# Side-chain replacements in an antibody against a bacterial conjugal transfer protein

The surface this antibody covers on its target, a bacterial conjugal transfer protein, has two parts. One is built mainly from strands and presents a proline, tyrosines and leucines beside a glutamate. The other is made of loops rich in arginine. The binder is an Fv, a pair of heavy and light variable domains.

Target: MNNLYRIHCPVCRNKTRDRIREDTVLKNYPLYCPKCKQETLIKVKNLQITTITEPDTLDAEPMNL

Starting design: VH: EVQLVQSGAEVKKPGESLKISCKGSGYTFTSYFIGWVRQMPGKGLEWMGIIYPRSGFTRYSPSFQGQVTISADKSITTAYLQWSSLKASDTAMYYCARKGRKFGERRYDLWGQGTLVTVSS VL: DIVMTQTPLSSPVTLGQPASISCRSSQSLVELDDEQMLSWLQQRPGQPPRLLIYEASNRASGVPDRFSGSGAGTDFTLKISRVEAEDVGVYYCMQNLDIPSTFGGGTKVEIK

Predicted complex (target, then binder):
């Protein structure tokens, strides 16, 4: 029921070590790509992965990984 | 030298607030997660939650969600664990530990000395 | 949550003799590139936890070679080839695959 989906780097599309479920909500998560050797801050909701350049400080709700 | 130094022991009463600290030094504080671990007297280790100080990302164990607040002030390389209203059952030793995020570094390789919190009438 | 089960709960050992500690996880700890996301921690009496072994079998810096880790998937073992007085304490396995990270119940090693 709660399948795990691998996050792919938004720059080079290489697999990362991070996995999410359909109900995972992440804010300001530091996604590390082992190929690019770079950190990309991301938001995740409804399996949609969006890159951000600055931390989102407007959301006060707790998050689960 | 690379270390995590925690604030001193606390003796509190039920209902009081408390904020304990974990200061990192000797390394790039914003390149690592800081996790918090509880050890109740005579018991094992329990993972409470984690913060990435650079971005403010936090995640809590379901057992601690809503019970504590984890925060950090990266300008003074310090992470915090906070209660708004302590209970006697919060009596425990609390450790901070750093965790890498890069390939080959995803482990808790550095631990603070612990902060003993005693909550009693 | 991934459940970690350690055995034995207590391991009294004669000085110079080996000790062996088992850890079993409720699901595979294998990550990309066959990494085993399993650590072993040592907690000496009155001290904070200390990383001994990471990724199932790699000794952390400063850890004597009498400590070795093995295993894969769901079954892991920590061995102390010859127990010394300084090895007294509680040993925990810990998984770092999923959030929340979880610990085994601990194994107390003591000299008999």
């Amino acid at each position: 029921m709660n399948n795990l989906y691998r996050i792919h780097c938004p720059v080079c599309r290489n697999k990362t070590r991070d996995r999410i479920r359909e109900d995972t909500v992440l804010k300001n998560y530091p996604l590390y790509c082992p190929k690019c050797k770079q950190e990309t801050l991301i938001k995740v909701k409804n399996l949609q992965i969006t890159t951000i350049t600055e931390p989102d400080t407007l959301d006060a709700e707790p998050m689960n990984l | 030298e690379v270390q995590l130094v925690q604030s001193g022991a606390e003796v509190k009463k039920p209902g009081e607030s408390l904020k304990i600290s974990c200061k990192g030094s000797g390394y790039t504080f914003t390149s690592y997660f800081i996790g918090w671990v509880r050890q109740m007297p005579g018991k094992g280790l329990e993972w409470m939650g984690i913060i990435y100080p650079r971005s403010g990302f936090t995640r809590y164990s379901p057992s601690f969600q809503g019970q504590v607040t984890i925060s950090a002030d990266k300008s003074i390389t310090t992470a915090y664990l906070q209660w708004s209203s302590l209970k006697a059952s919060d009596t425990a030793m609390y450790y901070c530990a750093r965790k890498g995020r890069k390939f080959g570094e995803r482990r808790y390789d550095l631990w603070g000395q612990g902060t003993l919190v005693t909550v009693s009438s | 949550d991934i459940v970690m089960t350690q055995t034995p709960l207590s391991s009294p050992v004669t000085l110079g003799q080996p000790a062996s500690i088992s850890c079993r996880s409720s699901q595979s700890l294998v990550e990309l590139d066959d990494e085993q996301m399993l650590s072993w921690l040592q907690q000496r009496p009155g001290q904070p936890p200390r990383l001994l072994i990471y990724e199932a079998s790699n000794r952390a810096s400063g850890v004597p070679d009498r400590f070795s880790g093995s295993g894969a998937g769901t079954d892991f073992t920590l061995k102390i080839s010859r127990v010394e007085a300084e090895d007294v304490g509680v040993y925990y396995c810990m998984q770092n695959l999923d959030i929340p990270s979880t610990f085994g119940g601990g194994t107390k090693v003591e000299i008999k």

All structures and binding outcomes described here are computed, not measured. Binder residues are labelled heavy or light, and numbering is sequential along each chain, not by an antibody scheme. Each round makes replacements in the current lead, the best design so far.

Round 1. Heavy F57S replaces a CDR-H2 phenylalanine that rests against target L26, N28, Y29 and P30. Carrying this replacement, the binder is predicted to interact far more weakly than the current lead, here the starting design. No reliable bound arrangement emerges. Serine is probably too small and polar to cover the patch beneath the ring, and the lead stands.

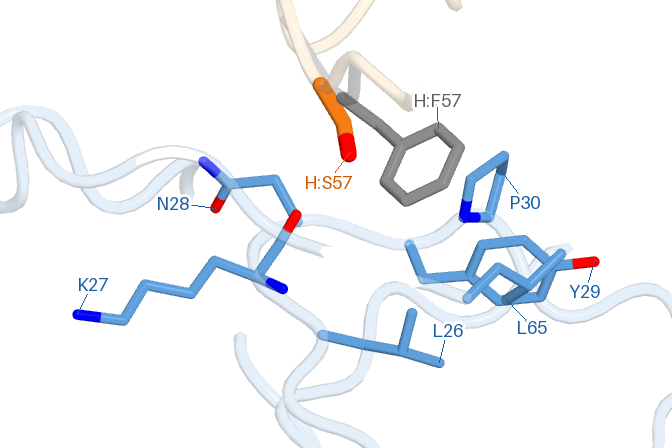
Heavy F57S is overlaid on the lead's pose, with the old side chain gray, the new one orange and target residues, including L26, N28, Y29 and P30, blue. Only one of the repeated predictions is pictured each time, with dashes for its possible hydrogen bonds; a bond that most other predictions lack is treated as absent in the text.

Round 2. Light E35W replaces a CDR-L1 glutamate that forms a salt bridge with target R17. In the model, it seems highly unfavorable to binding, and the glutamate stays. The variant has no dependable pose to inspect, but a bulky, neutral indole cannot pair charges with arginine, which is the likely cost.

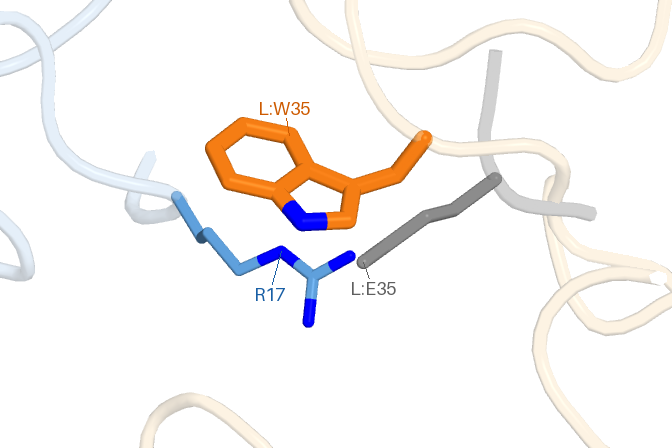
Light E35W is shown with target R17.

Round 3. Heavy R106K comes with light I99V. The CDR-H3 arginine forms a salt bridge with target D18 and lies against the like-charged target R17, while the CDR-L3 isoleucine makes no lasting contact. In simulations of the complex, this variant is predicted to bind about as favorably as the current lead, which is kept. Lysine preserves the bridge to D18. Light D33 now touches target R17, but light E31 and L32 leave it, and light E31 loses its bridge to target R6. These changes may roughly balance.

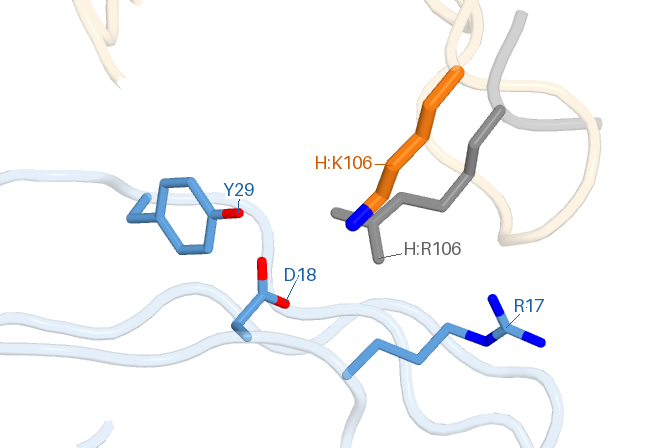
Heavy R106K is shown with target R17, D18 and Y29.

Round 4. Heavy Y52I is paired with light D98E. The CDR-H2 tyrosine lies against target P30 and E39 and hydrogen-bonds to E39, and the CDR-L3 aspartate pairs with target R19. The predicted outcome is a greatly destabilized complex, so neither is kept. The new contacts are uncertain. Isoleucine lacks both ring and hydroxyl, making it the likelier culprit, although glutamate's extra length could also matter.

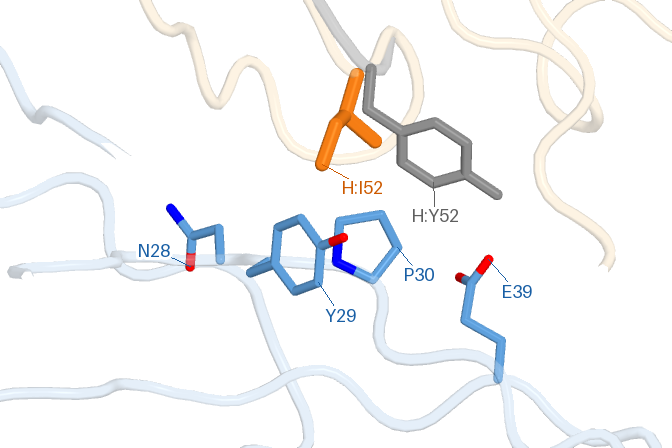
Heavy Y52I is overlaid on the lead's pose beside target N28, Y29, P30 and E39.

Round 5. Heavy K102L and light L32Y alter a CDR-H3 lysine lying along target Y32 and a CDR-L1 leucine touching target R6 and R17. The model suggests that they leave affinity far lower than before, and both are dropped. It cannot place the variant with confidence. Branched leucine may fit the target's ring less well than flexible lysine, or the new tyrosine may crowd the arginines.

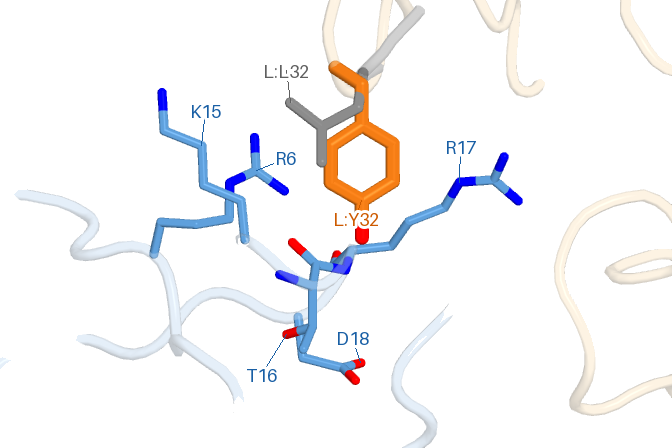
Light L32Y is overlaid on the lead's pose near target R6, K15 and R17.

Round 6. Heavy Y52R and heavy K102V replace the tyrosine at target P30 and E39 and the lysine at target Y32. Carrying both, the binder forms a much weaker predicted interaction than the current lead, which stays. No clear pose results. Arginine could in principle pair with E39, but it may cover the proline poorly, and the short valine may share the blame.

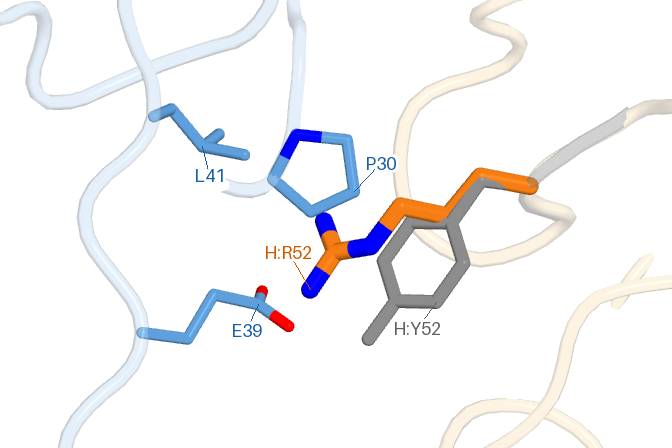
Heavy Y52R is overlaid on the lead's pose with target P30, E39 and L41.

Round 7. Heavy Y52R now accompanies heavy F103V, which replaces a CDR-H3 ring resting on target R17. This pair, placed in the current lead, seems strongly unfavorable to modelled binding and is set aside. Its bound geometry is unresolved. The replacement shared with round 6 is the natural suspect, though it has not been tested alone.

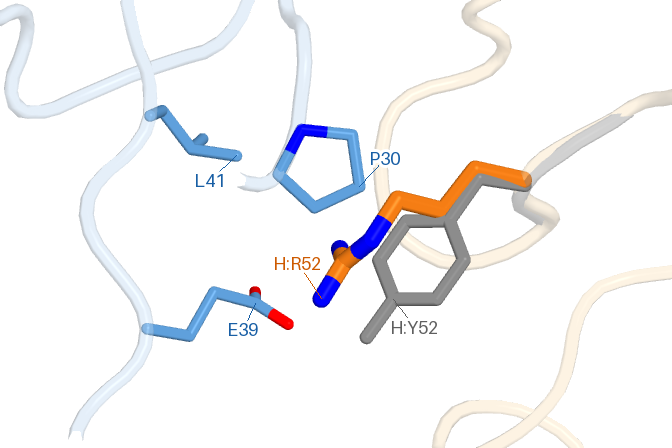
Heavy Y52R in this variant is laid onto the lead's pose beside target P30, E39 and L41.

Round 8. Heavy R101Y replaces a CDR-H3 arginine that touches target P30, Y32 and E39 and forms a salt bridge with E39. From simulations of the complex, the variant is expected to bind far less favorably than the current lead, so arginine remains. No trustworthy pose is found. Tyrosine offers packing surface but no positive charge, which suggests that the charge pairing matters.

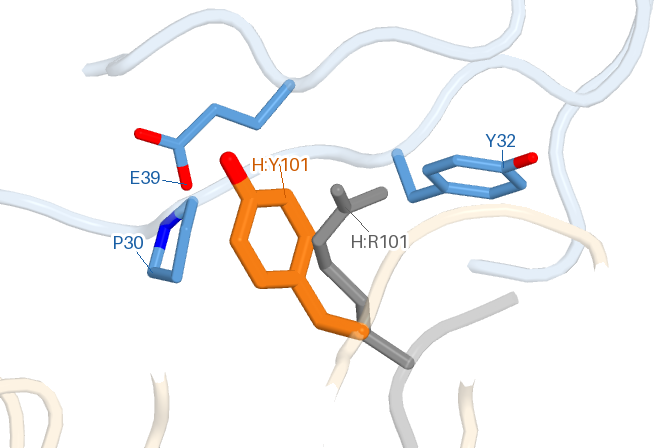
Heavy R101Y is shown with target P30, Y32 and E39.

Round 9. Heavy R54M replaces the other arginine paired with target E39, this one in CDR-H2. The computed outcome is a much less stable complex, and the lead is unchanged. New contacts cannot be assigned. Methionine is also long and flexible but is uncharged, so the missing salt bridge is the simplest explanation.

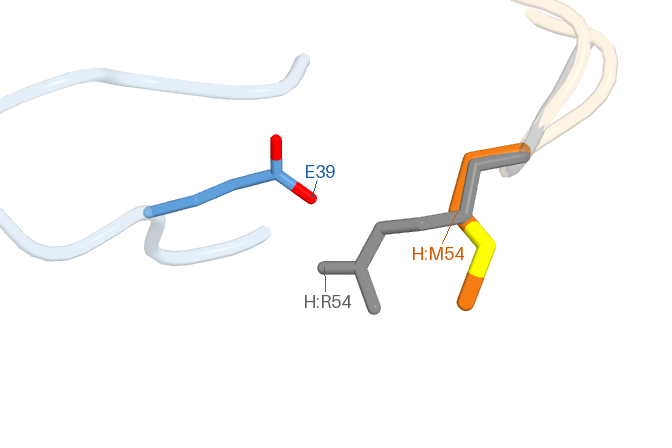
Heavy R54M is overlaid on the lead's pose beside target E39.

Round 10. Heavy Y52N is combined with light E31W. The tyrosine contacts target P30 and E39, while the CDR-L1 glutamate bridges to target R6 and leans on R17. The model suggests that the pair leaves affinity far lower, and neither carries forward. The variant's placement is uncertain. Asparagine may be too short to reproduce tyrosine's hydrogen bond, and tryptophan removes an acid from a basic patch. Either could be responsible.

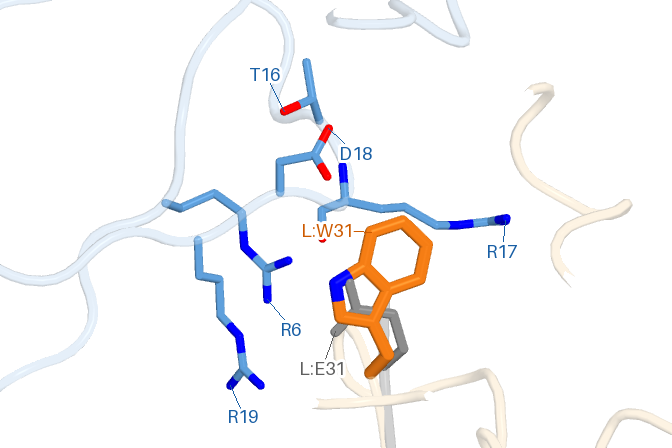
Light E31W is overlaid on the lead's pose near target R6, R17 and R19.

Round 11. Light L32W alone replaces the leucine against target R6 and R17. With it, the binder's predicted interaction is far weaker than that of the current lead, so leucine stays. There is no convincing pose. Aromatic rings often stack well on arginine, but this result, like round 5, is consistent with too little room for one here.

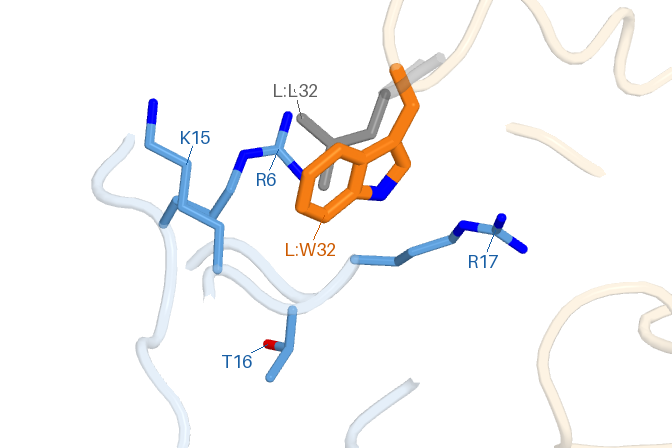
Light L32W is shown with target R6, K15, T16 and R17.

Round 12. Heavy F103S and heavy R106Y change two residues that lie against target R17. The arginine also bridges to target D18, while holding its own positive charge close to R17. In the model, the pair seems favorable to binding, and the variant becomes the current lead. Serine only grazes target R17 and Y32, whereas tyrosine rests on R17 and hydrogen-bonds to it. Less crowding or less charge repulsion could explain the gain, but neither replacement can be credited alone.

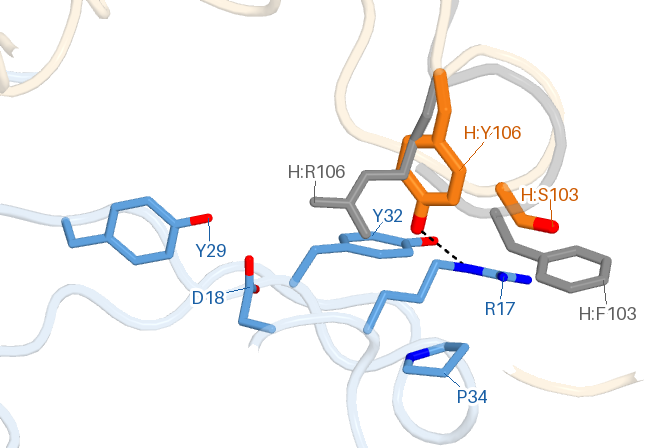
Heavy R106Y and F103S are shown with target R17, D18, Y29, Y32 and P34.

Round 13. Heavy R59L replaces a CDR-H2 arginine that hydrogen-bonds to the backbone of target V25. In simulations of the complex, this variant is predicted to bind more favorably than the current lead, and it takes the lead's place. Leucine makes no persistent target contact, the binder shifts, and light L32 loses its contact with target R17. The contacts do not explain the improvement.

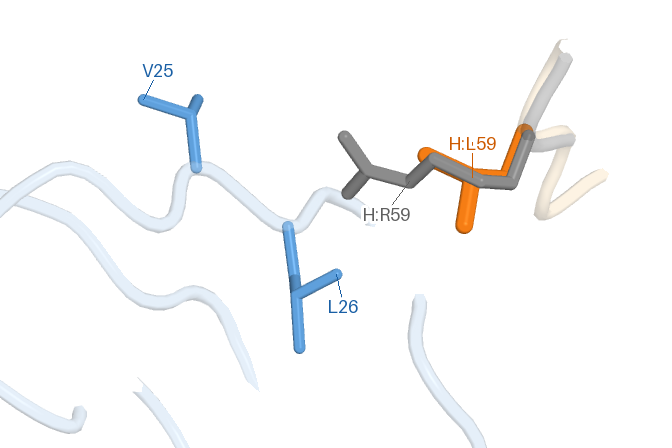
Heavy R59L is shown with target V25 and L26.

Round 14. Heavy Y106R restores arginine where tyrosine rests on target R17, and light L97W replaces a CDR-L3 leucine that just brushes target R19. The predicted outcome is a greatly stabilized complex, and both enter the current lead. Tryptophan lies against target L4 and R19, and its backbone hydrogen-bonds to R19. Arginine regains the bridge to target D18, touches R17 and hydrogen-bonds to the R17 backbone. As the binder shifts, heavy F33 reaches target Y29, heavy S103 settles against target R17, and light E31 takes over from light D98 in pairing with target R19. Broader packing and the new hydrogen bonds plausibly contribute together.

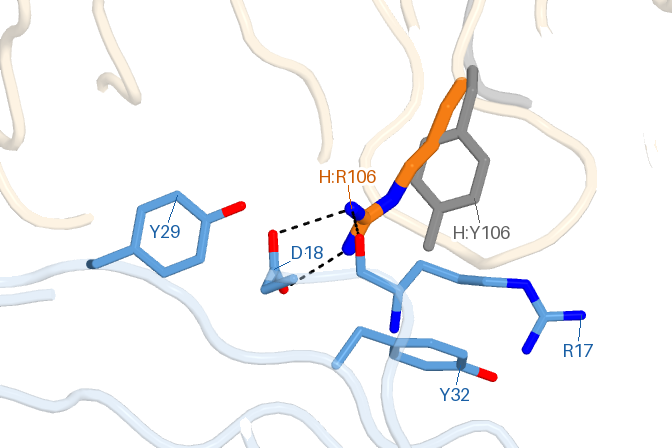
Heavy Y106R is shown with target R17, D18, Y29 and Y32.

Round 15. Heavy S55D and heavy L59I both fall in CDR-H2. The serine fits against target N28 and L41 and hydrogen-bonds to the N28 backbone, while the leucine has no regular target partner. The model suggests that affinity ends up far lower than before, so the lead is retained. No reliable pose emerges. Aspartate may be too large or too charged for the serine's niche, though an effect of isoleucine cannot be excluded.

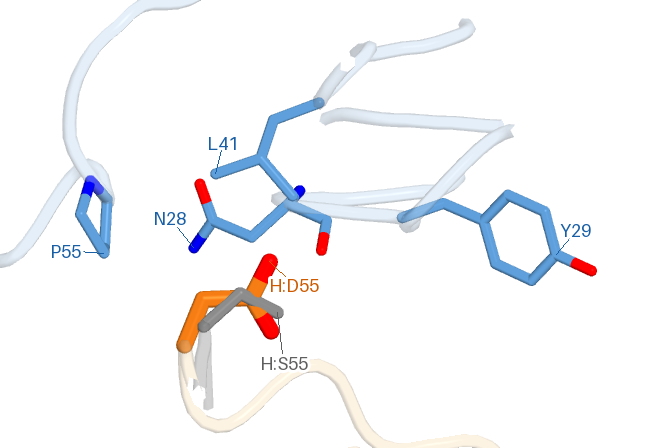
Heavy S55D is overlaid on the lead's pose with target N28, Y29, L41 and P55.

Round 16. Light L32T and light W97Q replace the leucine now touching target R6, K15 and R17 and the tryptophan on target L4 and R19. Carrying both, the binder forms a weaker predicted interaction than the current lead, and neither is kept. Threonine makes no lasting contact, and glutamine retains only the packing against R19. The binder shifts, losing the hydrogen bond from heavy R106 to the target R17 backbone and a salt bridge from light D33 to R17. Reduced nonpolar surface at either position is a likely cause.

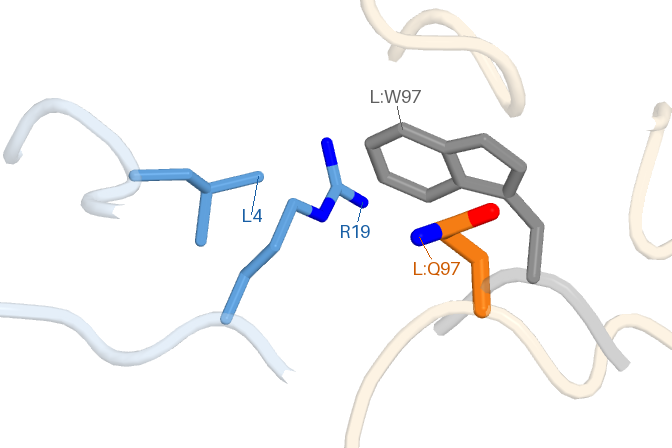
Light W97Q is shown with target L4 and R19.

The best design overall is the lead from round 14, predicted to bind far better than the start and with a confidently modelled interface. It carries heavy R59L, heavy F103S and light L97W, with heavy position 106 back at its original arginine.

Final design: VH: EVQLVQSGAEVKKPGESLKISCKGSGYTFTSYFIGWVRQMPGKGLEWMGIIYPRSGFTLYSPSFQGQVTISADKSITTAYLQWSSLKASDTAMYYCARKGRKSGERRYDLWGQGTLVTVSS VL: DIVMTQTPLSSPVTLGQPASISCRSSQSLVELDDEQMLSWLQQRPGQPPRLLIYEASNRASGVPDRFSGSGAGTDFTLKISRVEAEDVGVYYCMQNWDIPSTFGGGTKVEIK

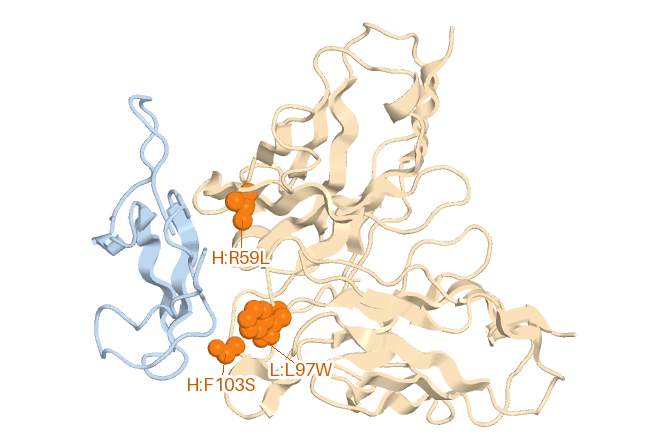
The whole final complex is shown with the target pale blue, the binder pale orange and the side chains that differ from the start as orange spheres.

On the target's strands, the predictions favor aromatic cover around P30, supplied by heavy F33, Y52 and F57, with the small heavy S55 at the target N28 backbone. They favor positive charge at both heavy R54 and R101 to meet target E39, and they retain heavy K102 along target Y32.

On the basic loops, they favor acids, with light E31, D33, E35 and D98 collectively pairing with target R6, R17, R19 and R21. Heavy R106 meets the acidic target D18. Size preferences are local: a medium nonpolar leucine suits light position 32, while the best design has a large ring at light 97 and a small serine at heavy 103, both tested only alongside other replacements. Leucine is preferred to arginine at heavy 59, for reasons that remain unclear.

The predictions argue against removing the CDR-H2 rings, neutralizing either arginine at target E39, or putting bulky aromatics at light positions 32 and 35, and possibly 31.